Substitutions in an antibody Fv modelled against beta-hydroxyacyl-ACP dehydratase

The starting design is an antibody Fv for which the model finds no reliable placement on its target, beta-hydroxyacyl-ACP dehydratase from Neolewinella. All structures and binding effects described here are computed, not measured.

Target sequence, possibly one domain of the protein: MHFINTLFTVKSQTLSAAGGNFLLAINAAHPIYRGHFPDNPITPGVCSLEIITQLAAAHYSGLEKPVEVESIKYLGFVNPLQTPEVTVEISISNLGGEDWRLRGTLSADQKPAVKMVAKYRVTSPTVNLKYHD

Starting design: VH: DVQLQESGPSLVKPSQTLSLTCSVTGDYWAWAQDSWIRKFPGNRLEYMGYVLVHIVGMYNPSLKSRISITRDTSKNQYYLDLNSVTTEDTATYYCANAVHWYWGQGTLVTVSA VL: DIVLTQSPATLSVTPGNSVSLSCRASQSAASAGHWYQQKSHESPRLLIKFIHNTWSGIPSRFSGSGSGTDFTLSINSVETEDFGMYFCQQANWKRATFGGGTKLEIK

Residues are numbered sequentially along each chain. Each mutant is made from and compared with the working design, the best so far.

1. Heavy-chain histidine 54 goes to glycine in CDR-H2, and light-chain serine 31 to aspartate in CDR-L1. Neither original residue has a dependable partner on the target. The mutant scores below the starting design and is dropped. Its placement is also uncertain, so contacts cannot explain the decline.

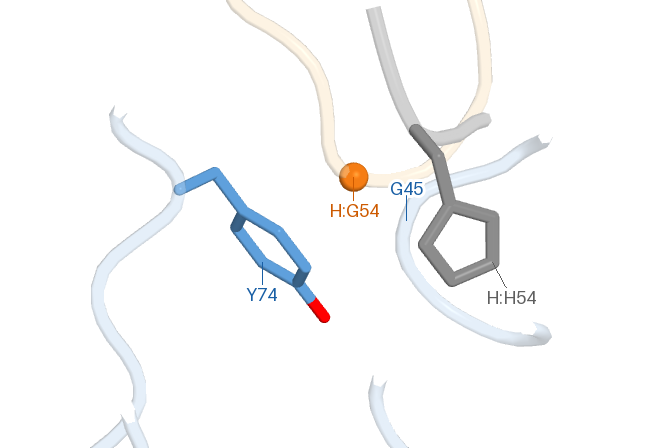
Heavy-chain histidine 54 (gray) to glycine (orange), with target Gly45 and Tyr74 (blue) and the old binder overlaid on the new pose. Only one of the repeated predictions is pictured each time, with dashes for its possible hydrogen bonds; some don't hold up in repeat predictions, and the text doesn't count them.

2. Light-chain lysine 49, a framework residue with no assignable contacts, goes to arginine. Computed binding goes up sharply, and the mutant becomes the working design. Arg49 lies against target His36 and hydrogen-bonds to it. Its flat guanidinium group offers more surface and more hydrogen-bond donors than the lysine amine, which may help fix the Fv in one orientation.

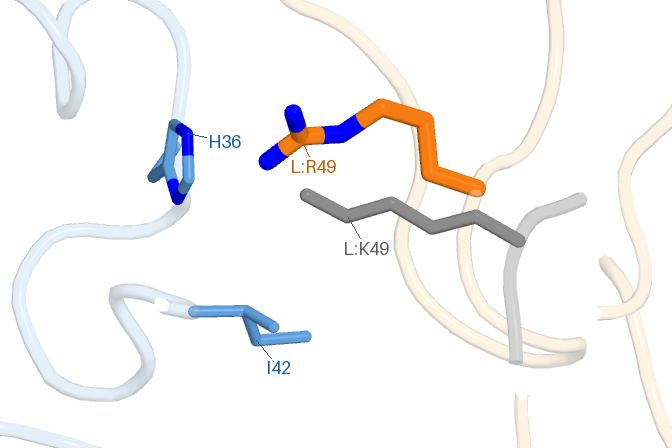
Light-chain lysine 49 to arginine, with target His36 and Ile42.

3. Heavy-chain alanine 32 goes to isoleucine in CDR-H1, and light-chain tryptophan 93 to serine in CDR-L3. The alanine has no consistent contact, while the tryptophan grazes target Tyr74. The pair is computed to be favorable, and both substitutions are kept. The isoleucine reaches target Ile4, Ile32 and Cys47, Ser93 still grazes Tyr74, and light-chain Thr54 loses target Phe37. Covering a hydrophobic patch is the likely gain, although neither substitution is tested alone.

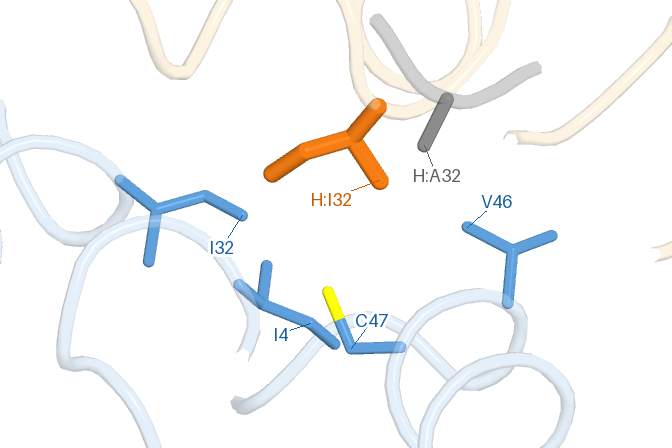
Heavy-chain alanine 32 to isoleucine, with target Ile4, Ile32, Val46 and Cys47.

4. Light-chain asparagine 92, in CDR-L3 at the edge of target Tyr74, goes to threonine. The mutant scores about level with the working design and is not kept. Thr92 skims target Ile72, Lys73 and Tyr74, while heavy-chain Ile32 and Met58 pick up target Val46 and Ile72, respectively. These additions apparently bury too little surface to matter.

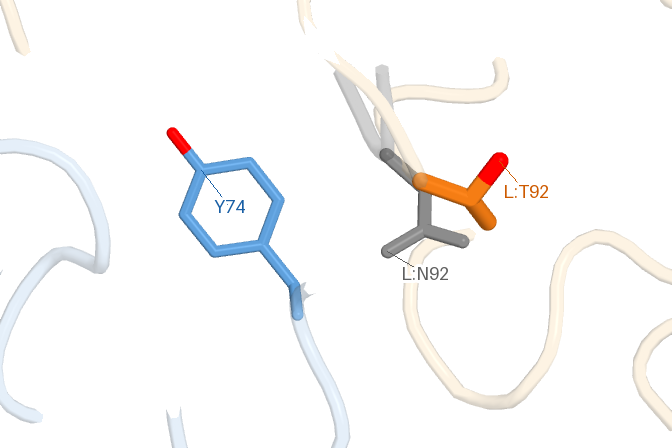
Light-chain asparagine 92 to threonine, with target Tyr74.

5. Heavy-chain tyrosine 50 in CDR-H2 and light-chain phenylalanine 50 in CDR-L2 both go to tryptophan. The tyrosine brushes target Val46, Leu49 and Ile72, and the phenylalanine rests on target Ile42 and Phe77. Computed binding is essentially unchanged, so the working design stands. Heavy-chain Trp50 settles against Ile72, light-chain Trp50 retains both partners, and heavy-chain Trp101 gains target His36 and Pro44. The contacts do not explain why this brings no benefit.

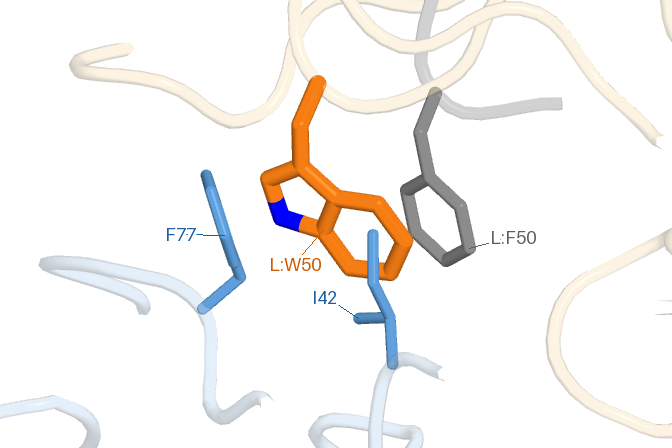
Light-chain phenylalanine 50 to tryptophan, with target Ile42 and Phe77.

6. Light-chain phenylalanine 50, against target Ile42 and Phe77, goes to leucine. By the model, the mutant is about as likely to bind, and phenylalanine stays. Leucine reaches the same partners, as tryptophan does, suggesting that this patch accepts hydrophobic side chains of various sizes and needs no ring.

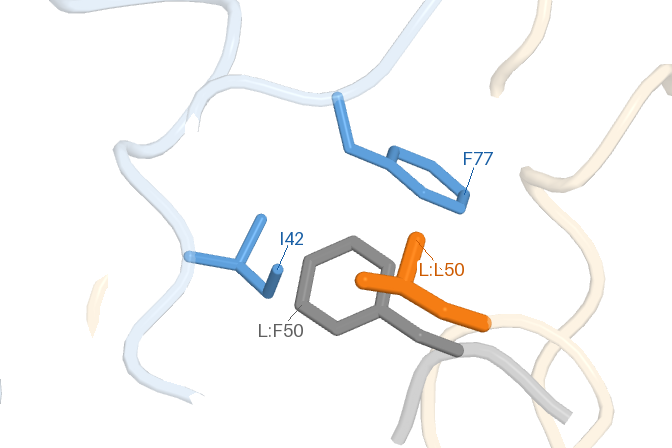
Light-chain phenylalanine 50 to leucine, with target Ile42 and Phe77.

7. Heavy-chain isoleucine 32 goes to aspartate, and heavy-chain isoleucine 55, in CDR-H2, to leucine. The first sits against target Ile4, Ile32 and Cys47, the second against target Leu49, Thr53 and Val69. This mutant is far inferior by the score and is discarded. The Fv no longer has a reliable placement. The cost of burying a charge in a hydrophobic patch is a plausible cause, but the altered branching at position 55 may contribute.

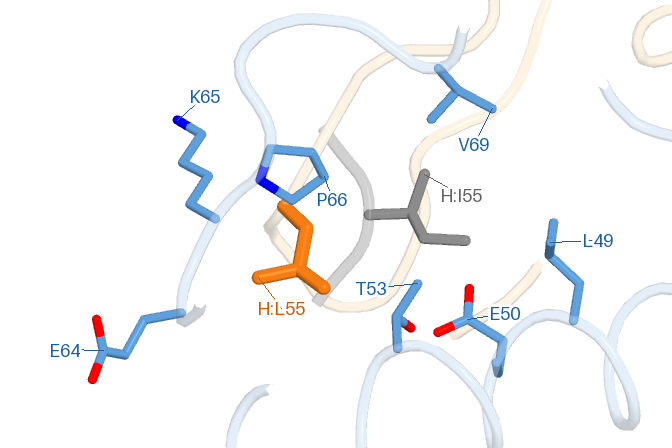
Heavy-chain isoleucine 55 to leucine, with target residues including Leu49, Thr53 and Val69.

8. Light-chain alanine 91, a CDR-L3 residue just within reach of target Tyr74, goes to valine. The substitution is computed to be neutral and is not carried forward. Valine makes the same marginal contact, so its extra methyl groups probably find nothing to cover.

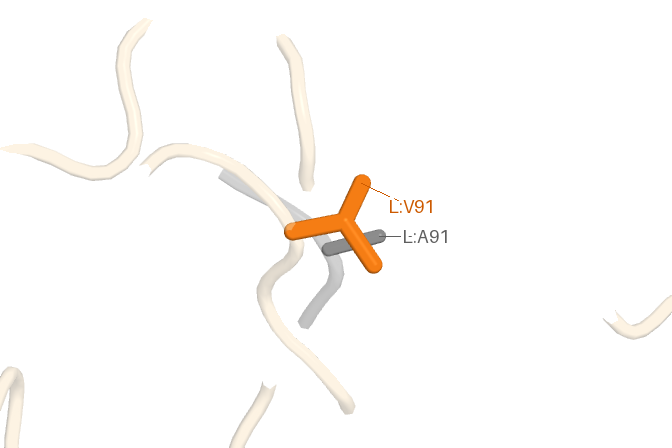
Light-chain alanine 91 to valine, with no target residue near enough to be drawn.

9. Heavy-chain aspartate 27 goes to tyrosine in CDR-H1, and light-chain serine 93 to isoleucine. The aspartate forms a salt bridge with target Arg34, and the serine grazes target Tyr74. Computed binding goes down, and neither is kept. Tyr27 finds no lasting partner and Ile93 remains marginal, although heavy-chain Tyr28 and Trp29 now meet target Met1. Loss of the charge pair is the likelier explanation, though the two effects are not separated.

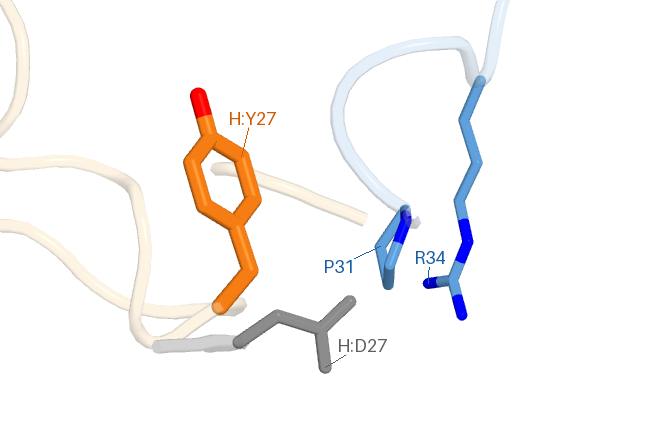
Heavy-chain aspartate 27 to tyrosine, with target Pro31 and Arg34.

10. Light-chain serine 56, in CDR-L2 against target Gly35, goes to threonine. The two designs score about the same, and serine stays. Thr56 hydrogen-bonds to the Gly35 backbone, so either small hydroxyl side chain seems to suit this target loop.

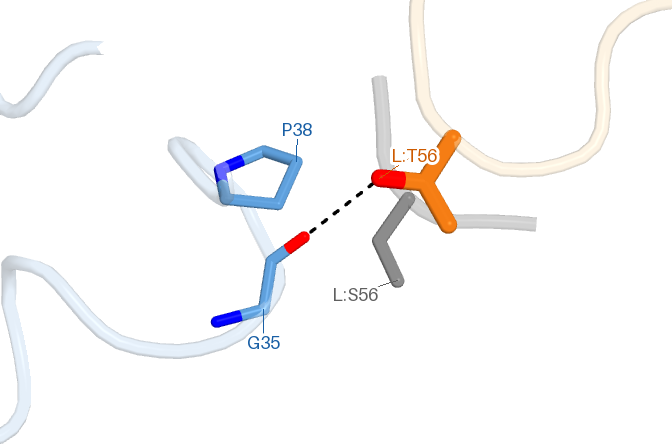
Light-chain serine 56 to threonine, with target Gly35 and Pro38.

11. Heavy-chain histidine 54 goes to tyrosine, and light-chain alanine 32, in CDR-L1, to glutamine. The histidine hydrogen-bonds to target Glu50 through both backbone and side chain and leans on target Gln54; the alanine has no regular partner. The mutant is superior by the score and becomes the working design. Tyr54 gives up those hydrogen bonds and lies along target Thr53, Gln54 and Ala57, while Gln32 reaches target Tyr74. Broader coverage of the helix, the new light-chain contact, or both may outweigh the lost bonds.

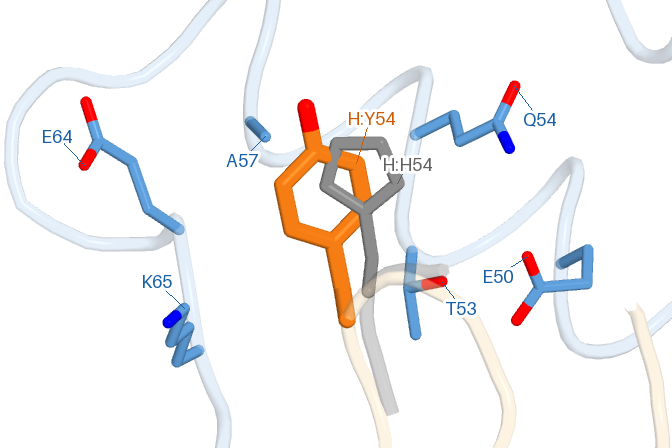
Heavy-chain histidine 54 to tyrosine, with target residues including Glu50, Thr53, Gln54 and Ala57.

12. Heavy-chain leucine 52, in CDR-H2 against target Leu49 and Glu50, goes to glycine. The model rates this mutant less likely to bind, and leucine is retained. Gly52 only skims Glu50, and heavy-chain Val53 no longer rests against that residue, although heavy-chain Tyr54 gains a backbone hydrogen bond to it. Removing the side chain probably leaves a gap over the helix and loosens the loop.

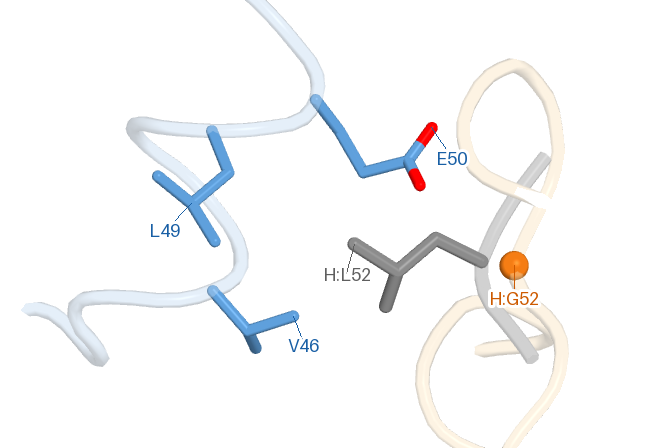
Heavy-chain leucine 52 to glycine, with target Val46, Leu49 and Glu50.

13. Heavy-chain leucine 52 to glycine is now combined with light-chain asparagine 92 to phenylalanine. The leucine covers target Leu49 and Glu50, while the asparagine brushes target Tyr74. Computed binding holds roughly steady, and the pair is not adopted. Gly52 again only skims Glu50, but Phe92 lies across target Lys73, Tyr74 and Leu75 and forms a main-chain hydrogen bond with Tyr74. Light-chain Ala30 also meets Leu75, light-chain Gln32 hydrogen-bonds to the target Gly76 backbone, and heavy-chain Ile32 gains target Phe3. Comparison with mutant 12 indicates that phenylalanine offsets the cost of glycine, probably through this wider contact.

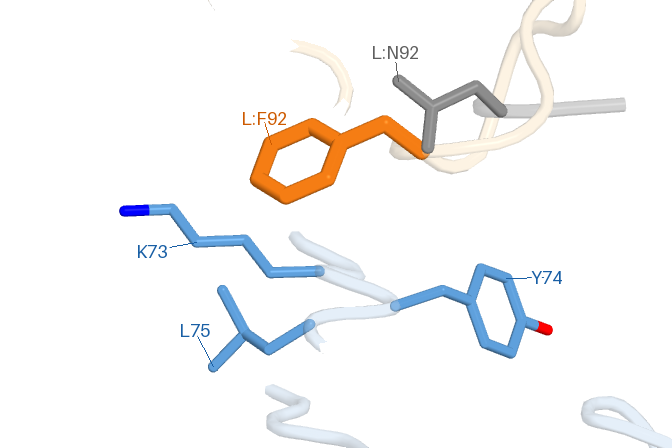
Light-chain asparagine 92 to phenylalanine, with target Lys73, Tyr74 and Leu75.

14. In CDR-H1, heavy-chain tryptophan 29 goes to isoleucine and isoleucine 32 to asparagine. The tryptophan covers target His30, Pro31 and Ile32, and the original isoleucine touches target Ile4. The pair is computed to be unfavorable and is dropped. Neither new residue holds a contact, and the Fv shifts. Heavy-chain Trp31 takes over His30 and Pro31, and heavy-chain Tyr54 gains a backbone hydrogen bond to target Glu50, but heavy-chain Leu52, Val53 and Ile55 each lose some packing. Reduced hydrophobic bulk in CDR-H1 may unseat CDR-H2 as well, though neither substitution can be singled out.

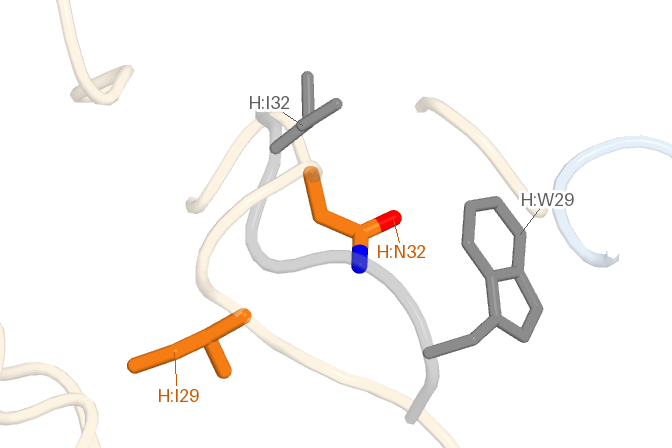
Heavy-chain tryptophan 29 to isoleucine and isoleucine 32 to asparagine, with the old binder overlaid on the new pose and no target residue near enough to be drawn.

15. Heavy-chain methionine 58 goes to tyrosine in CDR-H2, and light-chain tryptophan 55 to glutamine in CDR-L2. The methionine touches target Val69, and the tryptophan lies over target Gly35 and His36. The mutant scores far below the working design and is set aside. Tyr58 has no stable partner, and Gln55 merely brushes target Phe37. Heavy-chain Leu52 and Tyr54 lose target Glu50 and Thr53, respectively, while heavy-chain His100 gains target Ile32. Losing nonpolar cover at two sites probably explains the drop, with the share of each unknown.

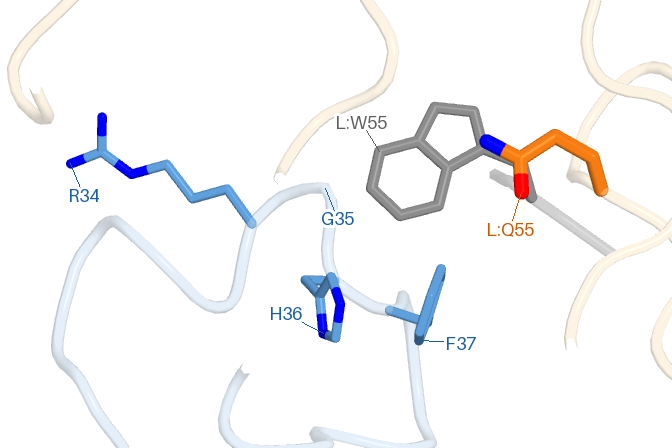
Light-chain tryptophan 55 to glutamine, with target Arg34, Gly35, His36 and Phe37.

The best design overall is mutant 11, which carries heavy-chain Ile32 and Tyr54 and light-chain Gln32, Arg49 and Ser93. It scores far above the start, and its interface is predicted with confidence.

Final design: VH: DVQLQESGPSLVKPSQTLSLTCSVTGDYWAWIQDSWIRKFPGNRLEYMGYVLVYIVGMYNPSLKSRISITRDTSKNQYYLDLNSVTTEDTATYYCANAVHWYWGQGTLVTVSA VL: DIVLTQSPATLSVTPGNSVSLSCRASQSAASQGHWYQQKSHESPRLLIRFIHNTWSGIPSRFSGSGSGTDFTLSINSVETEDFGMYFCQQANSKRATFGGGTKLEIK

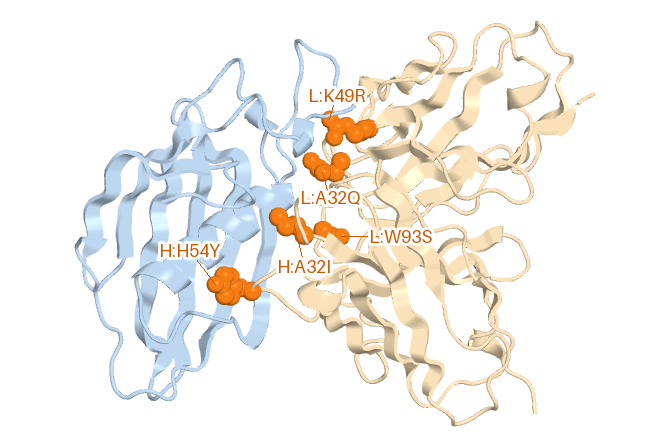
The final complex, with the target pale blue, the binder pale orange and side chains that differ from the start as orange spheres.

Against this target, the predictions favor broad hydrophobic coverage with a few polar anchors. The clearest single gain is light-chain Arg49, which hydrogen-bonds to target His36. Along the same target loop, the favored design has a large aromatic at light-chain 55 and a small hydroxyl residue at light-chain 56; keeping heavy-chain Asp27, an earlier partner of target Arg34, also appears preferable.

On the heavy chain, the model favors bulky nonpolar Trp29 and Ile32 over target His30 to Ile32 and Ile4, and Leu52, Val53, Tyr54, Ile55 and Met58 over the target's Leu49 to Ala57 helix and Val69. Much of this evidence comes from paired substitutions. Light-chain 50 accepts several hydrophobic shapes against target Ile42 and Phe77. Near target Tyr74, side chains with enough reach look useful: light-chain Gln32, and Phe92, which remains untested with heavy-chain Leu52 intact. Small swaps at that edge change little. The predictions argue against charged or polar residues at heavy-chain 32, glycine at heavy-chain 52, and trading the contacting tryptophans at heavy-chain 29 and light-chain 55 for smaller side chains.